User: What chemical problem does an antibody Fv face on this Lactobacillus HTH merR-type domain-containing protein?
Target: MSKIDRFEVADRLGVTTRTLRRWNNQGRLVPFRDATNHPYYTTDQIENFLMKGHKIKHRIIWTSKHLNKTKLVTLLSKYSKEYLVLQSSNISLGEDIQLSRIITYALNYQLGELIICKDQLINQQAFEVLRTFLRRFNVKVTSID
Starting design: VH: EVKLVESEGGLVQPGSSMKFSCTASGFKFRIYSMAWVRQVPGKGLEWVANIHLLGGKTDYLDSLKSRFIISRDNAKNILYLQMSSLKSEDTATYYCARGNYRKGMEYWGQGTTLTVSS VL: DIVMTQSQKFMSTSVGDRVSVTCKASQNIGDRLAWYQQKPGQSPKALIYSASNRASGVPDRFTGSGSGTDFTLTINNVQSEDLAYFCQQYNSKPYTFGGGTKLEIK

Predicted complex (target, then binder):
Amino acid sequence: MSKIDRFEVADRLGVTTRTLRRWNNQGRLVPFRDATNHPYYTTDQIENFLMKGHKIKHRIIWTSKHLNKTKLVTLLSKYSKEYLVLQSSNISLGEDIQLSRIITYALNYQLGELIICKDQLINQQAFEVLRTFLRRFNVKVTSID
Amino acid sequence: EVKLVESEGGLVQPGSSMKFSCTASGFKFRIYSMAWVRQVPGKGLEWVANIHLLGGKTDYLDSLKSRFIISRDNAKNILYLQMSSLKSEDTATYYCARGNYRKGMEYWGQGTTLTVSS
Amino acid sequence: DIVMTQSQKFMSTSVGDRVSVTCKASQNIGDRLAWYQQKPGQSPKALIYSASNRASGVPDRFTGSGSGTDFTLTINNVQSEDLAYFCQQYNSKPYTFGGGTKLEIK
Repeated sequence: MSKIDRFEVADRLGVTTRTLRRWNNQGRLVPFRDATNHPYYTTDQIENFLMKGHKIKHRIIWTSKHLNKTKLVTLLSKYSKEYLVLQSSNISLGEDIQLSRIITYALNYQLGELIICKDQLINQQAFEVLRTFLRRFNVKVTSID
Repeated sequence: EVKLVESEGGLVQPGSSMKFSCTASGFKFRIYSMAWVRQVPGKGLEWVANIHLLGGKTDYLDSLKSRFIISRDNAKNILYLQMSSLKSEDTATYYCARGNYRKGMEYWGQGTTLTVSS
Repeated sequence: DIVMTQSQKFMSTSVGDRVSVTCKASQNIGDRLAWYQQKPGQSPKALIYSASNRASGVPDRFTGSGSGTDFTLTINNVQSEDLAYFCQQYNSKPYTFGGGTKLEIK
């Protein structure tokens, strides 16, 4: 059982030490203390935390790169702080890296919500296929247009 | 023994896609961050991407962010690199590596070569 | 981006010599520096982490020193192998590597 400090835990998990402090206060991931009262975590503790299925569920806003700027600002003002914004160019959907990212998150059960503005991005038929797929992965899909 | 084995490389045309996998053994894969690093012939090493324990937490070299996707399958102990819209400058040997905050790129795979040529 | 500079691309030396390989960062990286060794046709191998700590299984003839912007890998009792050495910072993303220093054994 290896002892690891808060900086290494934050790095491994991909979070900040502020997040670790929040989880400690919530009782979700509580560090041990050594004889000099310095906090540490164990690899078994981290593995158990991961095994409990604690997954970050991403919230995504997906738009065209060419979306009207006023509309984009309005959308972001409503949602922006907790959402990852992905903007696609006018390239075939089959080659769209942002769509590939969305699908990858969904396949890994790491996508909680998709907000989509379809204008200059995806036609209605393709959107309905995508929505049907995403529903199987418990994704909340909201179209603003 | 820590072992990282990349999938077979290839020769592809510009604009093509390619996916590398890296099979990990000898350690608890799911509790370690993983990375891809590439080495361009005659040039230095270049960090490509890393992926953290919480799936979906990834970092990329900004110039590759729009074309490359790092992912992992913790059930199969496999790290992936999906590469799209490949360019001649993507020609390199790609290494799977186990990253560590304190120790950097502690373990490296044997490497796999991608050649992008007309 | 933090630029890592290894000003000497090639260094001539002889078996048994003591050699110092230098690496300079374009900004302060504290001790977040690693050194890697690479033999022809092989992948890099970790030598030093946190500027001065030897990786597991690395002989004590390799020593790392420095902090901030100036770092040195000292190799005592140089062996008869044709090897390259790279530094890397992992203080700030993107993580960046030096261009490498190749020892030419006479």

Reply: It must fit a largely helical surface that mixes charged and hydrophobic side chains. The target's acidic D5, E8, D11 and E47 and basic R12 need polar partners to repay any water they lose, while F7, L13 and L50 offer nonpolar surface. Numbering is sequential along each chain. All structures and binding changes here are computed, with no measurement to confirm them.

User: With heavy-chain K to V at position 28 and light-chain Y to H at position 95, is predicted binding stronger or weaker?

Reply: Weaker than the start, which remains the best design so far. Heavy-chain K28, in CDR-H1, forms a salt bridge with target E47 that valine cannot make. Light-chain Y95, in CDR-L3, has no steady contact. The variant cannot be placed reliably, so the lost bridge is only a possible cause.

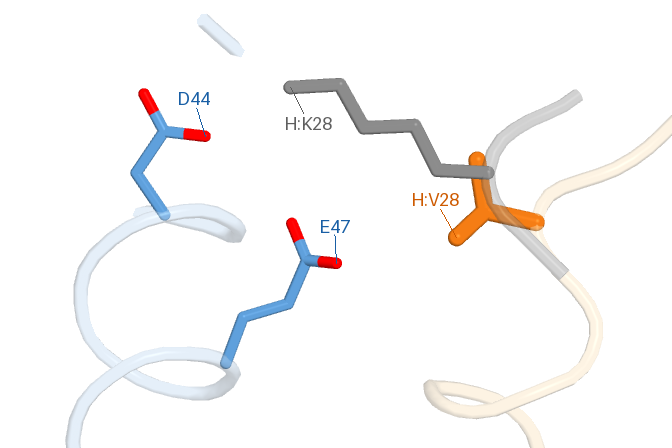
Heavy-chain K to V at position 28 near target D44 and E47, with the old side chain gray, the new one orange and the target blue. Throughout, dashed lines are the polar contacts of just the one model drawn; the description keeps to bonds found in a majority of the models.

User: Are heavy-chain G to N at position 56 and K to Y at position 57 tolerated without loss of predicted affinity?

Reply: No, much is lost, and the start stays ahead. In CDR-H2, G56 grazes target H58, Y105 and Q110, while K57 lies against target G14 and I56. No dependable pose emerges. The loop may need glycine's flexibility or lack room for a ring, but the substitutions cannot be separated.

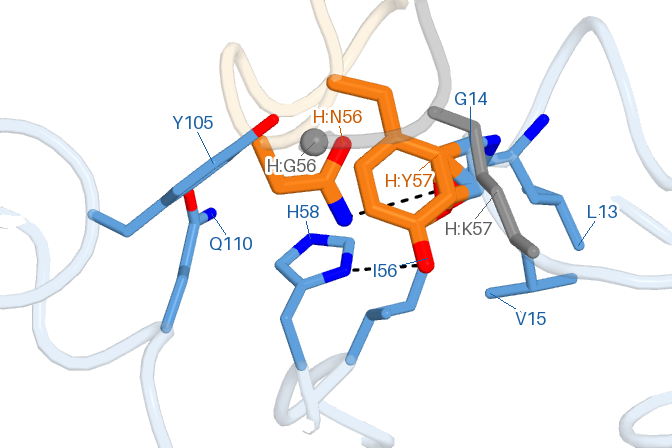
Heavy-chain G to N at position 56 and K to Y at position 57, with target G14, I56 and H58.

User: Does heavy-chain N to T at position 100 make this a weaker binder in the model?

Reply: No, a stronger one, and it becomes the best design so far. In CDR-H3, N100 hydrogen-bonds to target E8, whereas threonine only brushes E8, D11 and R12. However, the backbones of heavy-chain Y101 and R102 gain hydrogen bonds to E8. The branched threonine may shape the loop so that its main chain meets the carboxylate.

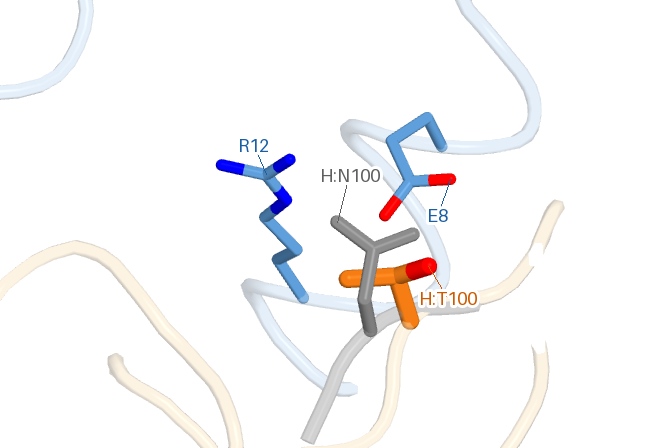
Heavy-chain N to T at position 100, with target E8 and R12.

User: Would heavy-chain G to T at position 99 with R to Y at position 102 give a stronger or weaker predicted binder?

Reply: Stronger, and both CDR-H3 substitutions are carried forward. Position 99 has no steady contact either way. R102's salt bridge to target D5 gives way to a tyrosine that hydrogen-bonds to D5, rests against D5 and E8, and keeps the backbone bond to E8. Heavy-chain L54 also trades target W23 for L50. The ring's added contact may help, though neither substitution is tested alone.

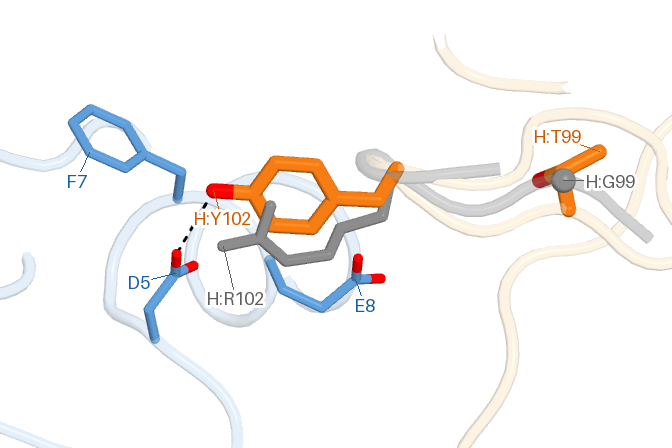
Heavy-chain G to T at position 99 and R to Y at position 102, with target D5, F7 and E8.

User: Is light-chain Y to F at position 95 tolerated without loss of predicted affinity?

Reply: Yes, with affinity about unchanged, so it is not adopted. In the best design so far, this tyrosine just reaches target D11, and phenylalanine makes no lasting contact. The hydroxyl seems to contribute little.

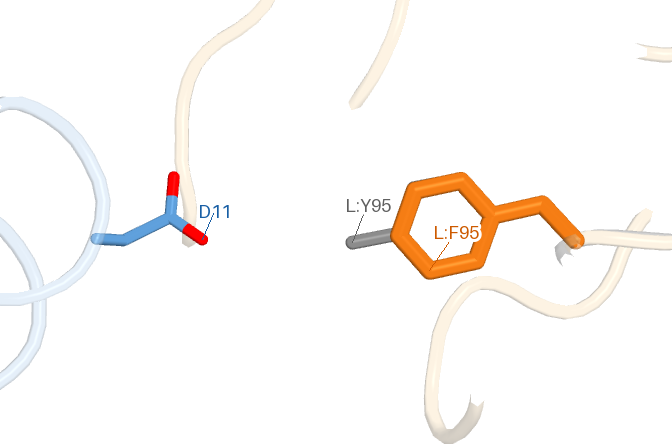
Light-chain Y to F at position 95, with target D11.

User: Do heavy-chain H to Y at position 52 and G to E at position 55 weaken modelled binding?

Reply: No, they strengthen it, and this CDR-H2 pair joins the best design so far. H52 hydrogen-bonds to the backbone of target D11 and touches L13 and G14. Tyrosine gives up that bond but covers R12 as well as L13 and G14. Position 55 loses a faint contact with target Q110, and heavy-chain L54 leaves target L50. Broader ring contact is a plausible explanation, but the credit belongs to the pair.

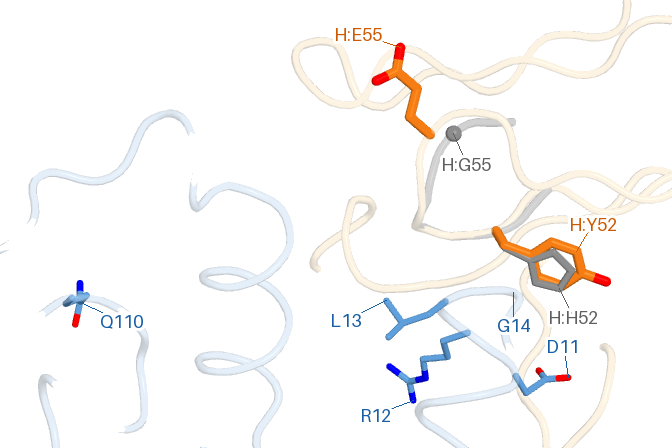
Heavy-chain H to Y at position 52 and G to E at position 55, with target R12, L13, G14 and Q110.

User: Would you expect stronger or weaker binding from light-chain G to D at position 30?

Reply: Neither; the prediction is comparable, and glycine stays. Neither residue engages the target from this CDR-L1 position, so the added charge apparently finds no partner.

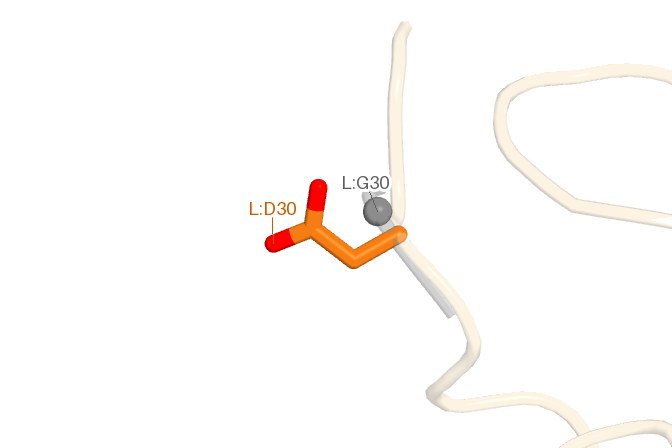
Light-chain G to D at position 30, with no target residue close enough to draw.

User: Is heavy-chain K to N at position 28 tolerated without loss of computed affinity?

Reply: Yes, affinity is about the same, and lysine stays. The salt bridge to target E47 becomes a hydrogen bond. A neutral donor seems sufficient, which fits the earlier loss with valine without proving its cause.

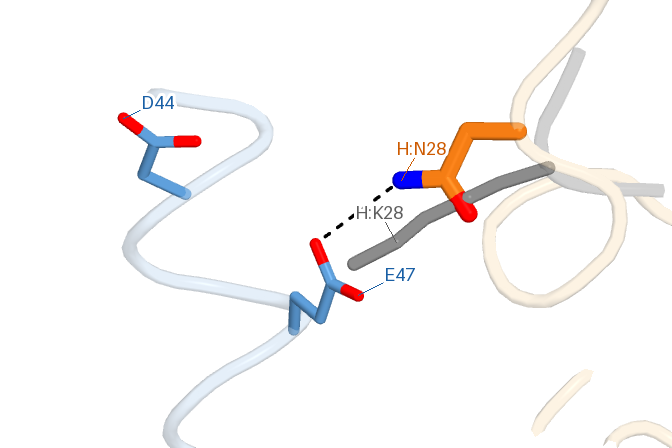
Heavy-chain K to N at position 28, with target D44 and E47.

User: Does heavy-chain Y to E at position 32 make this a weaker predicted binder?

Reply: Yes, weaker, so tyrosine is kept. Its ring, in CDR-H1, lies against target R12. Glutamate forms a salt bridge with R12 instead, while heavy-chain Y101 loses a backbone hydrogen bond to target D11. Arginine sits well against aromatic rings, and the charge pair may not repay the lost ring contact and the cost of shedding water.

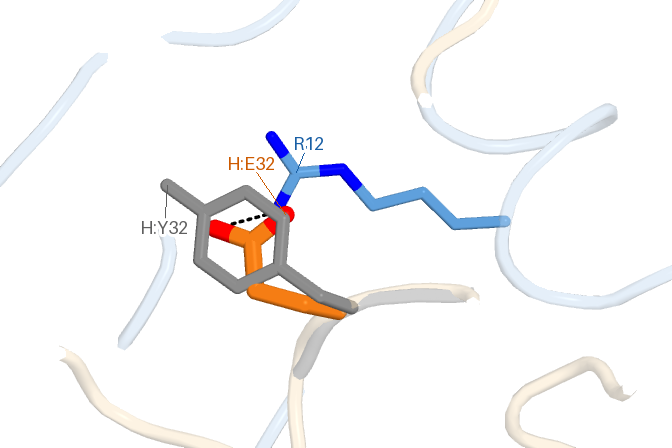
Heavy-chain Y to E at position 32, with target R12.

User: With heavy-chain Y to W at position 52, would you call predicted binding stronger or weaker?

Reply: Much weaker, and the substitution is dropped. Tryptophan holds none of tyrosine's contacts with target R12, L13 and G14, and the binder shifts. Heavy-chain I31, S33 and L53 all lose their hydrogen bonds to R12. New contacts, from heavy-chain I31, Y32 and T100 to target I46, R12 and D11 respectively, do not compensate. The double ring is probably too bulky.

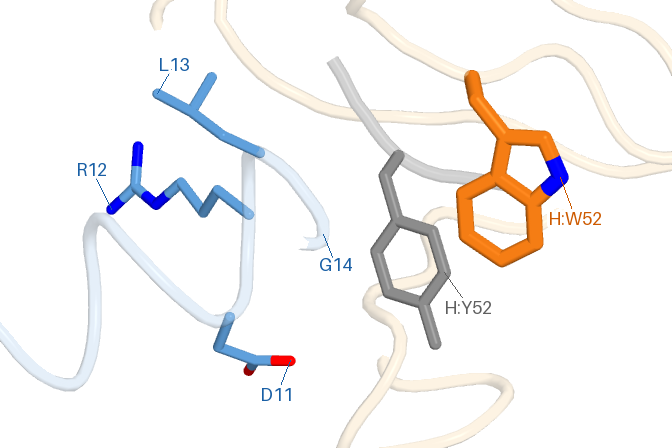
Heavy-chain Y to W at position 52, with target D11, R12, L13 and G14.

User: Are heavy-chain I to L at position 31 and light-chain I to V at position 29 tolerated without loss of modelled affinity?

Reply: Yes, it stays about level, and neither is adopted. In CDR-H1, leucine keeps isoleucine's backbone hydrogen bond to target R12 and its contacts with T43 and E47, as suits a side chain of similar size. The CDR-L1 position stays out of steady contact.

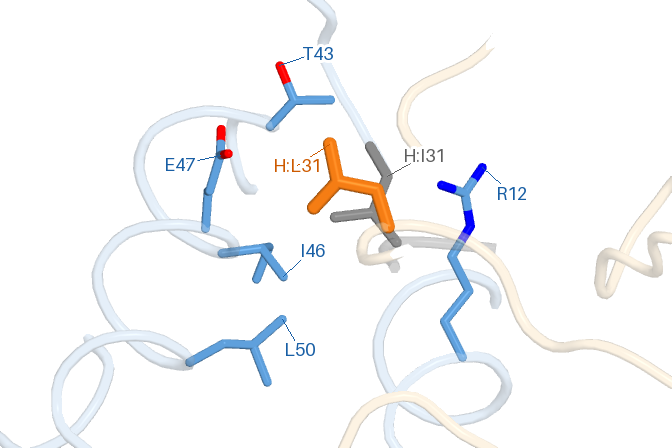
Heavy-chain I to L at position 31, with target R12, T43 and E47.

User: Does heavy-chain Y to L at position 52 weaken predicted binding?

Reply: Yes, greatly, so tyrosine stays. Leucine cannot be placed with confidence, leaving its contacts unknown. Hydrophobicity alone seems insufficient against target R12, L13 and G14, where a flat ring of moderate size may fit better.

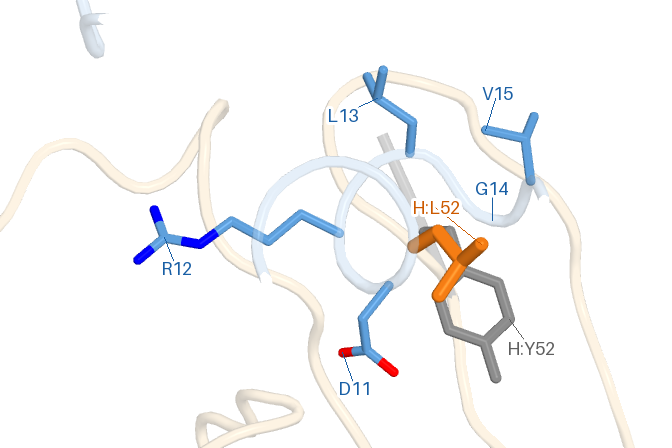
Heavy-chain Y to L at position 52, overlaid on the earlier design's pose, with target R12, L13 and G14.

User: Would heavy-chain S to Y at position 33 with Y to S at position 52 give stronger or weaker computed binding?

Reply: Far weaker, and both are discarded. S33, in CDR-H1, hydrogen-bonds to the backbone of target R12, beside the stretch that Y52 covers. The variant has no trustworthy pose. Crowding at 33, the missing ring at 52, or both could be responsible.

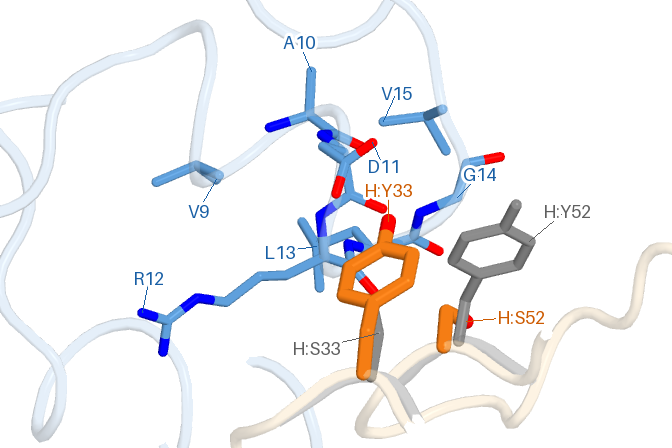
Heavy-chain S to Y at position 33 and Y to S at position 52, overlaid on the earlier design's pose, with target D11, R12, L13 and G14.

User: Are heavy-chain S to A at position 33 and light-chain N to Y at position 91 tolerated without loss of predicted affinity?

Reply: Yes, with little change, so the best design so far stands. Alanine loses serine's hydrogen bond and only skims target R12, while position 91, in CDR-L3, has no steady contact either way. That bond appears dispensable, at least in this pairing.

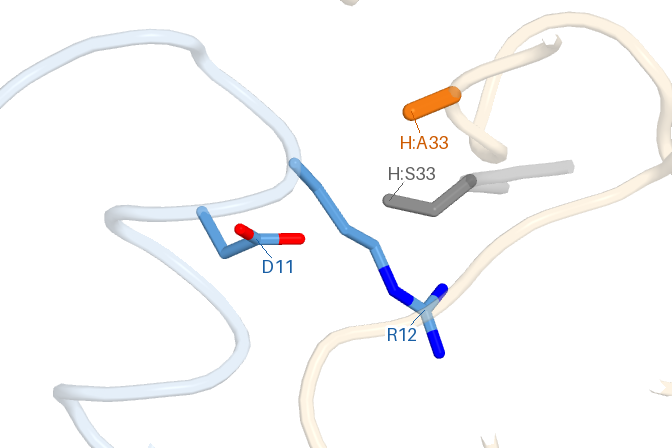
Heavy-chain S to A at position 33, with target D11 and R12.

User: Does heavy-chain Y to S at position 32 make this a weaker binder in the model?

Reply: Yes, much weaker, and it is not kept. Serine removes the ring lying against target R12, and no reliable pose is found. Together with the glutamate result, this suggests that the ring matters more than a polar group.

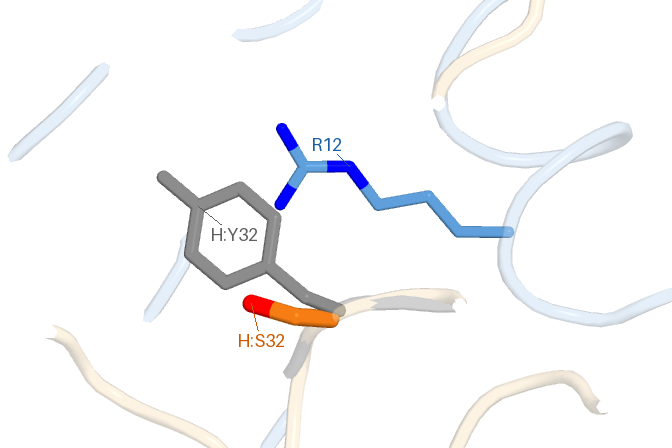
Heavy-chain Y to S at position 32, overlaid on the earlier design's pose, with target R12.

User: Which design is best overall?

Reply: The one with heavy-chain H to Y at position 52, G to E at position 55, G to T at position 99, N to T at position 100 and R to Y at position 102. Its predicted binding is far better than the start's, with moderate confidence in the interface.
Final design: VH: EVKLVESEGGLVQPGSSMKFSCTASGFKFRIYSMAWVRQVPGKGLEWVANIYLLEGKTDYLDSLKSRFIISRDNAKNILYLQMSSLKSEDTATYYCARTTYYKGMEYWGQGTTLTVSS VL: DIVMTQSQKFMSTSVGDRVSVTCKASQNIGDRLAWYQQKPGQSPKALIYSASNRASGVPDRFTGSGSGTDFTLTINNVQSEDLAYFCQQYNSKPYTFGGGTKLEIK

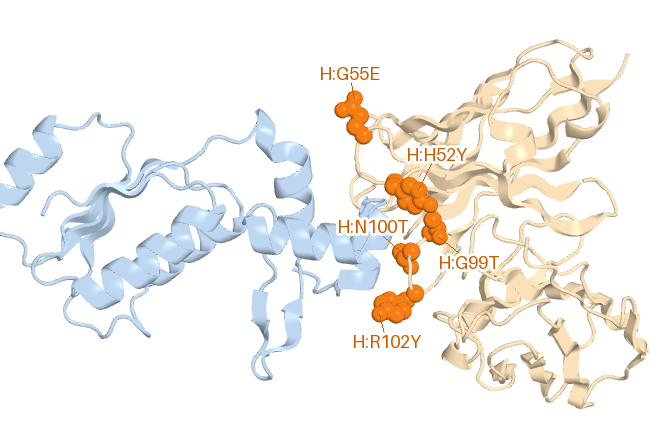
The whole final complex, with the target pale blue, the binder pale orange and the side chains that differ from the start as orange spheres.

User: What does this target want from a binder?

Reply: The predictions favor a heavy-chain interface centred on target R12, with tyrosines at 32 and 52 against it and backbone hydrogen bonds from positions 31 and 53. Heavy-chain L53 and L54 supply nonpolar contact with target L13. In CDR-H3, they favor threonine at 100, with the backbones of Y101 and Y102 bonding to target E8 and Y102 reaching D5, though Y102's benefit is seen only alongside T99, as Y52's is alongside E55.

There is latitude for lysine or asparagine at heavy-chain 28, facing target E47, isoleucine or leucine at 31, and serine or alanine at 33. The light chain contributes little direct contact. The predictions argue against glutamate or serine at heavy-chain 32, tryptophan or leucine at 52, and the pairing of N56 with Y57. Above all, they favor preserving the rings and backbone bonds around target R12.